The target is cytidylate kinase from Candidatus Hakubella thermalkaliphila, possibly just one domain of it: MAVVTISRQKGSGGRILAHKLAKKLGYRCVGKDELLELSKKYGLLPKEFEAADERDPGFFVDDVEERYFIAMNKIIWKLAEEGDVVIIGRAGAAILQHFPHSYHIRVIAPVEDRIKRVSEKYNLSYQQATKEVERSDKNRAGYHRRIYKVEIDNPQLYDLVLNTPKLDIERTCDFLADSIKKSHARSQL

Our starting design is a 64-residue minibinder: RRRFLTLRAFQRAISEPNAIMRRYSGDDVDDEELREALRRVDRILDRVEERFDAIRRRFRRRRR

Predicted structure:
């Protein structure tokens, strides 16, 4: 019974890694679609979720943003209680920083690799993909700083930082699954 | 209400669960201690929600 959090840069392959790792562990994988659905139980309309999700609220937090962040904290703490879950994004490493049996992984890649992947995935020009990567990086760093008072790139927030271009994703996930299982077995002692 | 001060109050409120859980981050955490800590986290987050709901209800009444 463990919780894995995946913090990722847009275009780094972090979502793919999260799904593969979850499959090898036999865990649920909880990303945007799953969080949107869960948020309805906490009174968020889909429109409200979309307006706040993965965005920097800026200097002032409005009513929708307050409800969004409260809901995300409730959901993530509930998922941690249930266990056997991989959680994608939403500052899971910051929220669960001291939760026992948690494993915090950040997935990164060089900006040029990320722009290429985003350009291909969304059929965007290089210039458009550059702007999307920059917007995503700014928004994620911003809400980590403003809401959780952490720097998203601080390596001490994570147990592992994975730079993906040279990694065999399948073998990396085998290693991670084995490592997490060994850590879980030891904590049962 | 939705000013700079509100952001600081919000930051403190949502960080409290992690601060509580820090006491239980060792390798030797007891399952029952962890369940109690999780119940405390749940209560804290409910209080945070209720506090900000009450503020929103007052704001909406002024606009009527």

The binder lays two helices across a mostly helical site. Here the target offers hydrophobic side chains, including Phe69, Ile70, Trp77 and Ile147, alongside charged ones such as Glu66 and Lys74, and a loop carrying His98, Phe99 and Pro100. Every structure and effect we discuss comes from a model's prediction of the interface, with nothing measured. Mutations are always in the binder, and each mutant is compared with the best design so far, the parent sequence.

We begin with Arg1 to Tyr and Phe4 to His, at loop positions with no lasting hold on the target. The pair is predicted to be neutral. Neither replacement finds a partner, so the parent sequence stays.

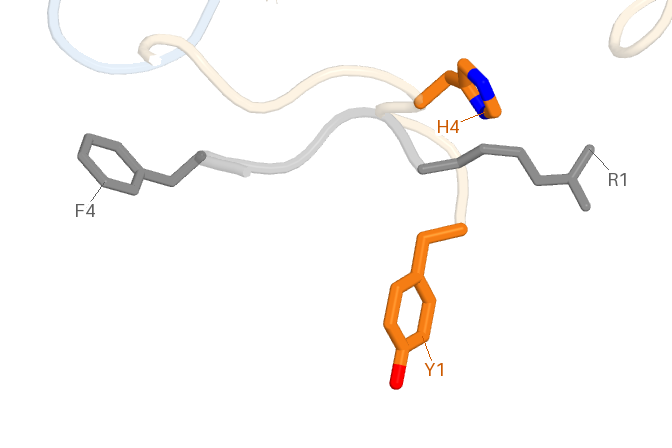
Arg1 to Tyr and Phe4 to His, with the old binder overlaid on the new pose and no target residue near enough to draw; in close-ups, old side chains are gray, new ones orange and target residues blue. Only one of the repeated predictions is pictured each time, with dashes for its possible hydrogen bonds; the discussion ignores those that don't recur across predictions.

Next come Arg1 to Gln, Tyr24 to Ile and Ser25 to Ala. Only Ser25 touches the target, at His98. The model sees no real difference, and we keep the parent sequence. Ala25 just grazes His98, suggesting that the serine contributes little.

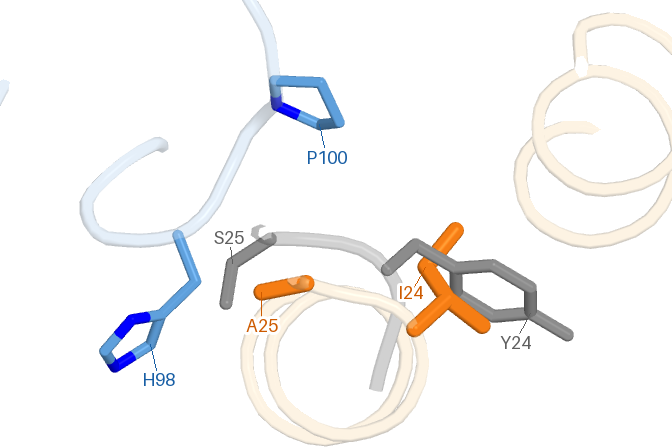
Ser25 to Ala and Tyr24 to Ile, with target His98 and Pro100.

Now take Ile14 to Val, Arg22 to Tyr and Glu49 to Asp. On the target, Ile14 meets Ile147 and Tyr148, Arg22 meets His98, and Glu49 lies against Ile70 while salt-bridging Lys74. This mutant is less likely to bind, by the model. Val14 trades Ile147 for Asn73, while the other two keep their partners, leaving no clear culprit.

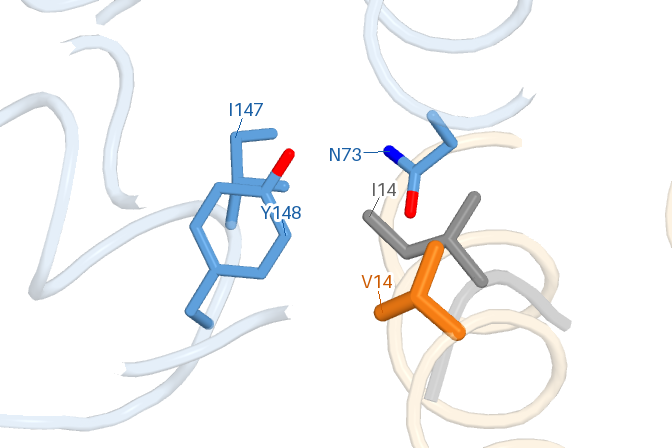
Ile14 to Val, with target Asn73, Ile147 and Tyr148.

Arg22 to Thr, Val41 to Gly and Val48 to Ile alter residues resting on the target's His98, Trp77 and Ile70, respectively. The predicted effect is severely deleterious, and the model cannot place the binder reliably. Glycine removes a side chain and tends to destabilize helices, but that explanation remains a guess.

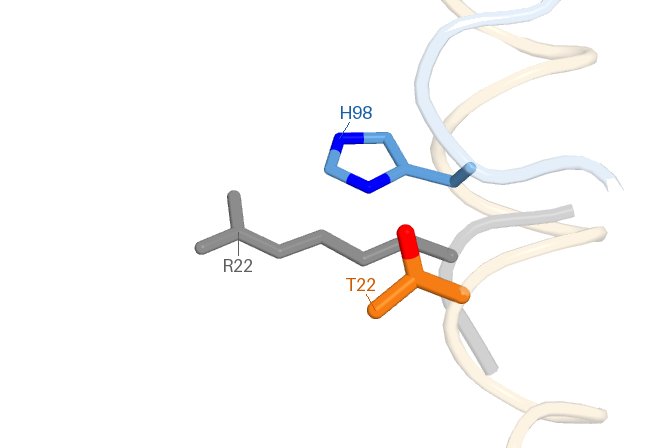
Arg22 to Thr, with target His98.

Consider Arg1 to Lys, Leu7 to Asn and Asp46 to Gln. Arg1 is free, Leu7 brushes the target's Phe59, Val61, Arg146 and Ile147, and Asp46 pairs with its Lys74. Binding becomes much less likely, by the model. Asn7 loses contact, the salt bridge goes, and the binder's Gln11 drops its hydrogen bond to the target's Arg146 backbone. A polar residue at 7 may loosen this hydrophobic edge.

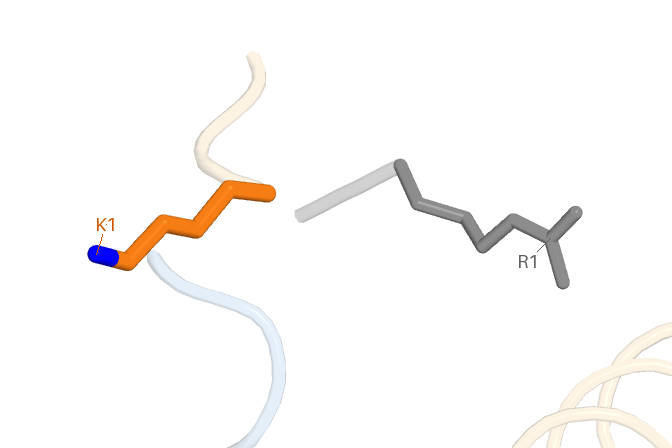
Arg1 to Lys, with the old binder overlaid on the new pose and no target residue within drawing range.

Tyr24 to Pro changes a residue outside the interface, and Glu49 to Asn changes a partner of the target's Ile70 and Lys74. Together they are predicted to be deleterious. Asn49 keeps Ile70 but forms no salt bridge, and proline may strain the first helix.

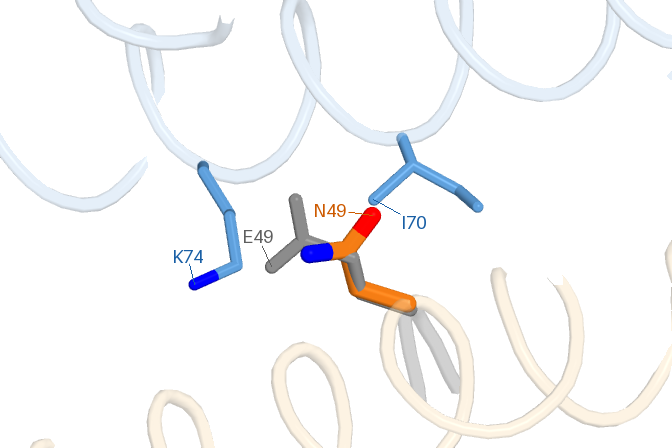
Glu49 to Asn, with target Ile70 and Lys74.

Pro17 to Ile, Leu38 to Gln and Leu45 to Tyr all concern neighbors of the target's Trp77. Leu38 also reaches Glu81 and Phe99, and Leu45 reaches Asn73 and Lys74. The model rates this mutant far less likely to bind. Ile17 stays on Trp77 and Tyr45 gains a hydrogen bond to Asn73, but Gln38 retains only Glu81. Leaving two aromatic partners is plausibly costly.

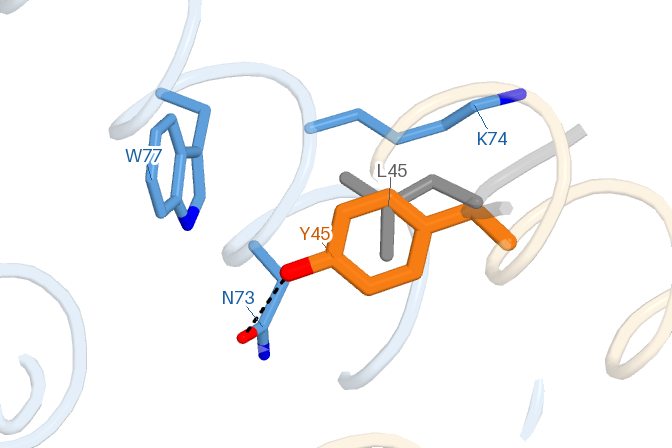
Leu45 to Tyr, with target Asn73, Lys74 and Trp77.

Now Asp42 to Phe and Phe52 to Val. Asp42 has no regular partner, while Phe52 leans on the target's Glu66. The combination is predicted to be beneficial and becomes the parent sequence. Phe42 covers the target's Trp77 and Lys78, and Val52 meets Ile70. Both now have hydrophobic partners, and either could account for the gain.

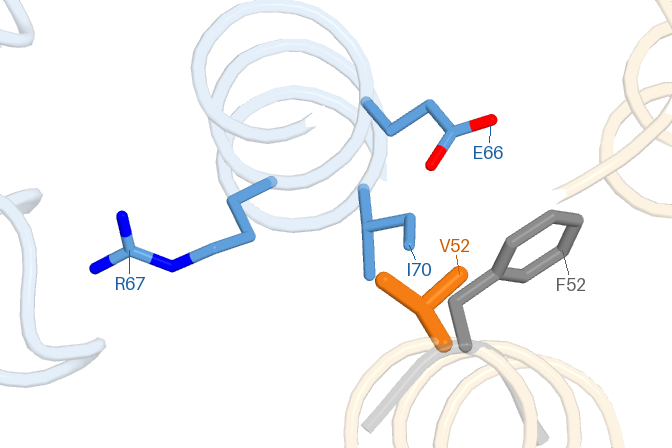
Phe52 to Val, with target Glu66, Arg67 and Ile70.

We turn to Arg3 to Asp, Gln11 to His and Met21 to Trp. On the target, Arg3 touches Phe60, Gln11 hydrogen-bonds to the Arg146 backbone and touches Lys149, and Met21 contacts Trp77, His98, Phe99 and Pro100. The prediction is deleterious. Asp3 lets go, His11 bonds to the Ile147 backbone instead, and Trp21 keeps methionine's partners, so suspicion falls on the first two.

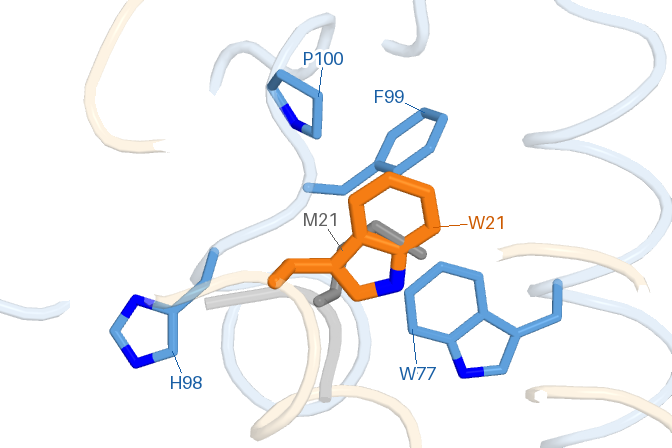
Met21 to Trp, with target Trp77, His98, Phe99 and Pro100.

What about Arg3 to Asp and Gln11 to His alone, the residues facing the target's Phe60 and Arg146? This mutant is also less likely to bind, by the model. Phe60 is again released and the hydrogen bond again moves to Ile147. The loss therefore does not require Trp21.

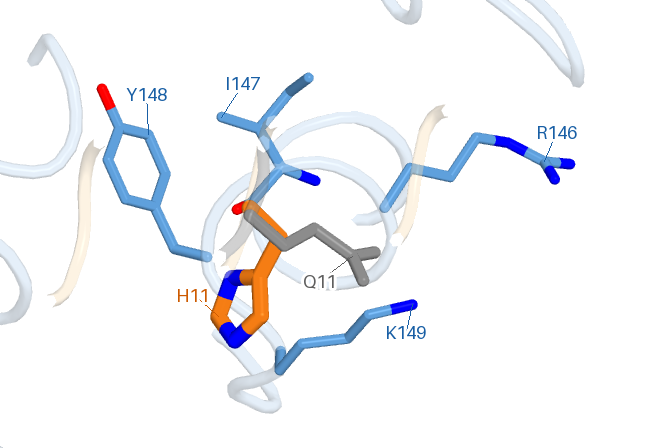
Gln11 to His, with target Arg146, Ile147, Tyr148 and Lys149.

Met21 to Trp now comes with Ser25 to Glu and Leu38 to Phe. Met21 sits between the target's Trp77 and its His98 loop, Ser25 touches His98, and Leu38 meets Trp77, Glu81 and Phe99. By the model, this mutant is more likely to bind, and we adopt it as the parent sequence. Trp21 holds the same partners, Phe38 adds the target's Ala80, and both Glu25 and the binder's Arg22 hydrogen-bond to His98. Larger rings probably fill this aromatic patch better.

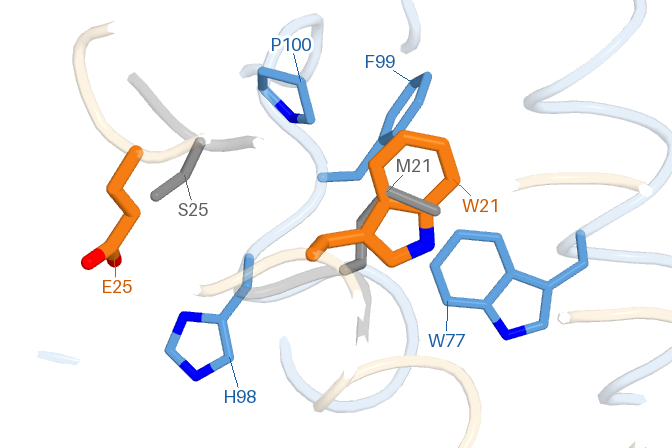
Met21 to Trp and Ser25 to Glu, with target Trp77, His98, Phe99 and Pro100.

On this background we see Arg3 to Asp, Gln11 to His and Ile44 to Val. Only Gln11 is engaged here, bonding to the target's Arg146 backbone and touching Ile147 and Lys149. The set is predicted to be deleterious. His11 once more shifts the bond to Ile147. With 3 and 44 out of contact, histidine is the likeliest cause, though it is never tested alone.

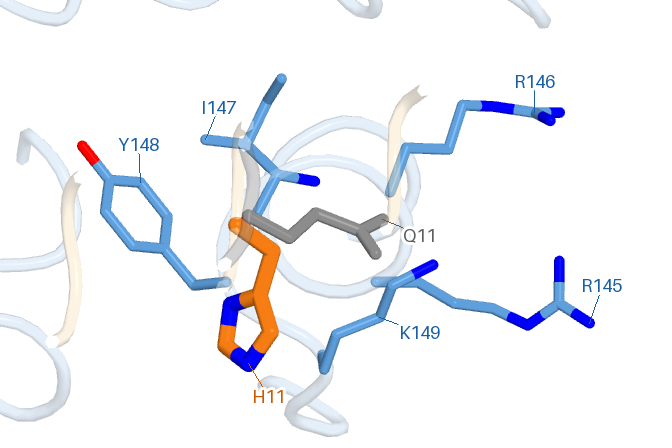
Gln11 to His, with target residues Arg145 through Lys149.

Next are Arg1 to Ser, Ile14 to Thr and Val48 to Leu. Arg1 is unpaired, Ile14 now rests on the target's Ile70 and Asn73, and Val48 on Ile70. The model predicts a strongly deleterious effect. Ser1 hydrogen-bonds to the target's Asp62 and Leu48 stays on Ile70, but Thr14 only skims the surface. Its hydroxyl may suit these largely hydrophobic surroundings poorly.

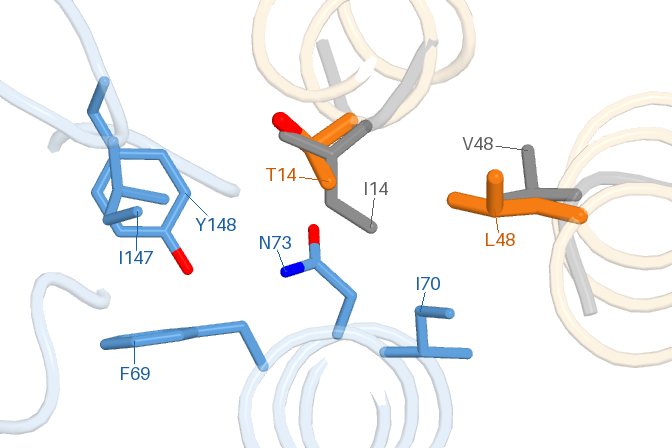
Ile14 to Thr and Val48 to Leu, with target Phe69, Ile70, Asn73, Ile147 and Tyr148.

Ile14 to Val returns, with Asp46 to Glu and Arg56 to Glu. On the target, Ile14 touches Ile70 and Asn73, Asp46 pairs with Lys74, and Arg56 pairs with Asp63 while lying near Arg67. The result is predicted to be neutral, and the parent sequence stands. Val14 and Glu46 make only faint contact. Glu56 salt-bridges Arg67 but approaches Asp63, exchanging one repulsion for another. Valine touches as lightly as threonine did, hinting that polarity matters more than size at 14.

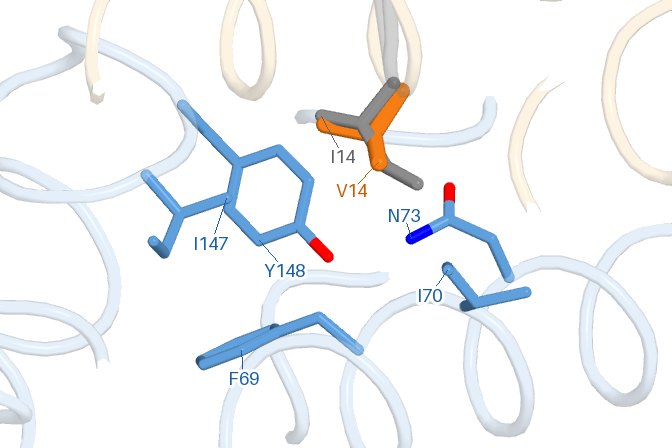
Ile14 to Val, with target Phe69, Ile70, Asn73, Ile147 and Tyr148.

Take Phe10 to Tyr, Ile14 to Asn and Glu25 to Leu. Phe10 nestles among the target's Glu66, Phe69, Ile70 and Ile147, Ile14 meets Ile70 and Asn73, and Glu25 bonds to His98. This mutant is far less likely to bind, by the model. The binder shifts, Tyr10 and Asn14 hydrogen-bond to the target's backbone, and Leu25 merely rests against His98. The new bonds may not repay the cost of burying polar groups.

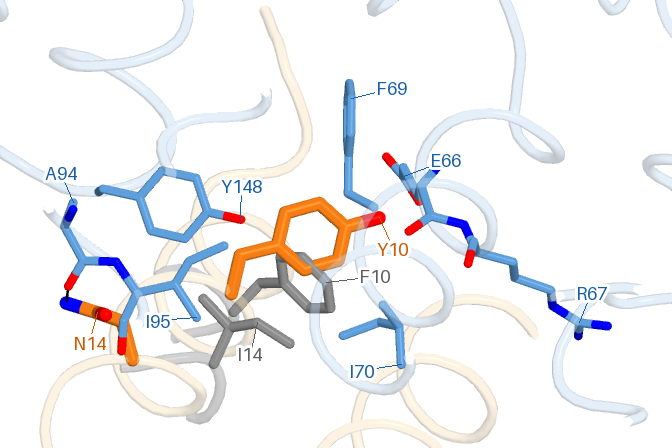
Phe10 to Tyr and Ile14 to Asn, with target Glu66, Arg67, Phe69, Ile70, Ala94, Ile95 and Tyr148.

Trp21 to Met and Phe38 to Leu restore two starting residues beside the target's Trp77 and Phe99. The reversal is predicted to be deleterious. Met21 keeps the same partners, while Leu38 loses the target's Ala80. Since Glu25 remains, at least one of the two rings appears to matter.

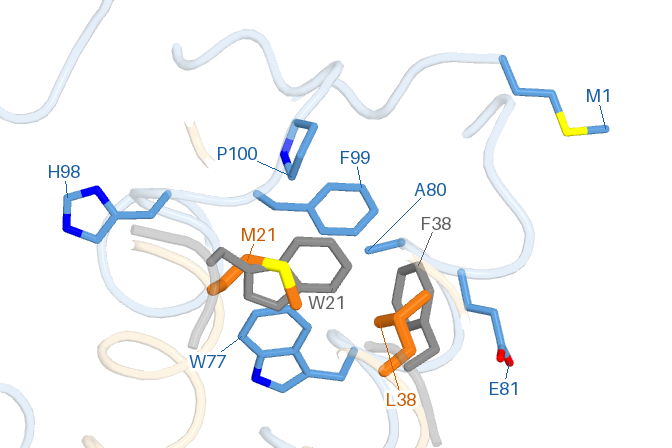
Trp21 to Met and Phe38 to Leu, with target Met1, Trp77, Ala80, Glu81, His98, Phe99 and Pro100.

Phe38 to Leu also appears with Leu7 to Met and Leu45 to Ile. On the target, Phe38 spans Trp77, Ala80, Glu81 and Phe99, Leu7 touches Val61, and Leu45 touches Asn73 and Lys74. Predicted binding becomes much less likely. Met7 keeps Val61, Leu38 gives up Ala80 and Phe99, and Ile45 swaps Asn73 for Trp77. Thinner packing at 38 may combine with isoleucine's poorer fit in a helix.

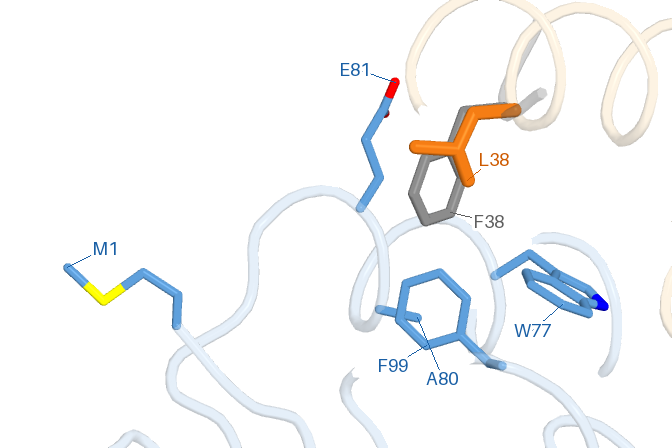
Phe38 to Leu, with target Met1, Trp77, Ala80, Glu81 and Phe99.

Phe10 to Met and Val48 to Leu change two neighbors of the target's Ile70, with Phe10 also reaching Glu66, Phe69 and Ile147. The model finds this pair deleterious. Leu48 retains Ile70, but Met10 loses Phe69 and Ile147, suggesting that a broad ring spans this patch better.

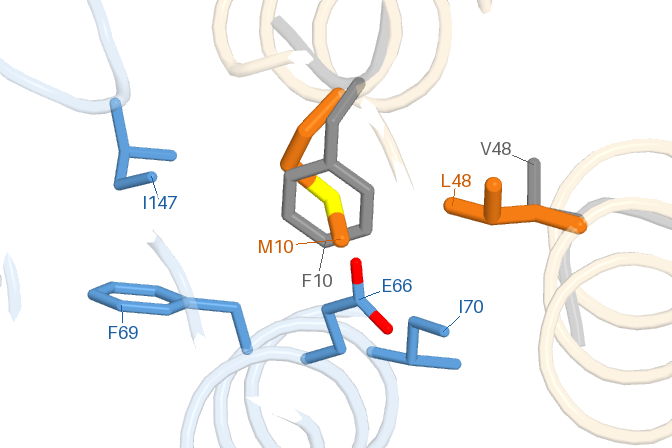
Phe10 to Met and Val48 to Leu, with target Glu66, Phe69, Ile70 and Ile147.

The best design overall carries Met21 to Trp, Ser25 to Glu, Leu38 to Phe, Asp42 to Phe and Phe52 to Val. It has a confidently modelled interface and is predicted to be far more likely to bind than the start: RRRFLTLRAFQRAISEPNAIWRRYEGDDVDDEELREAFRRVFRILDRVEERVDAIRRRFRRRRR

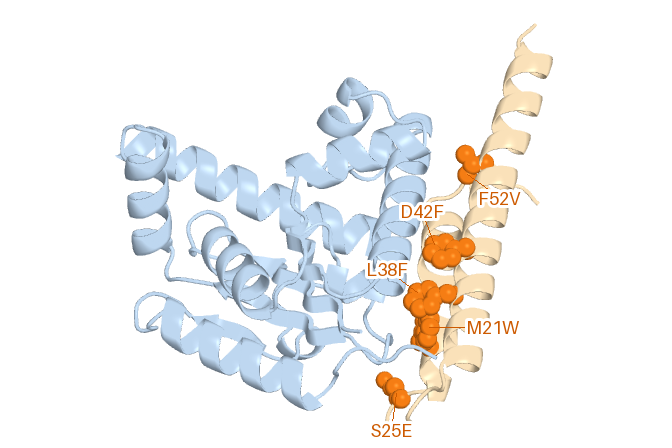
The final complex, with the target pale blue, the binder pale orange and side chains that differ from the start as orange spheres.

So what does this target want? The predictions favor hydrophobic cover on two patches. Around the target's Trp77 and Phe99, that means aromatic rings at binder positions 21, 38 and 42, supported by Val41 and Leu45. Around its Ile70, it means Phe at 10, Ile or perhaps Val at 14, and Val at 48 and 52, with Leu7 at the edge. At the rim, the favored design has Gln11 bonding to the target's Arg146 backbone, Asn18, Arg22 and Glu25 engaging its His98 loop, and Glu49 pairing with its Lys74.

The predictions disfavor mutants with polar residues at 7, 14 or 38, histidine at 11, larger side chains at 48, or glycine or proline introduced into the helices. Because mutations come in groups, these individual preferences remain inferences. And extra hydrogen bonds do not rescue predicted binding in the mutants that give up hydrophobic packing.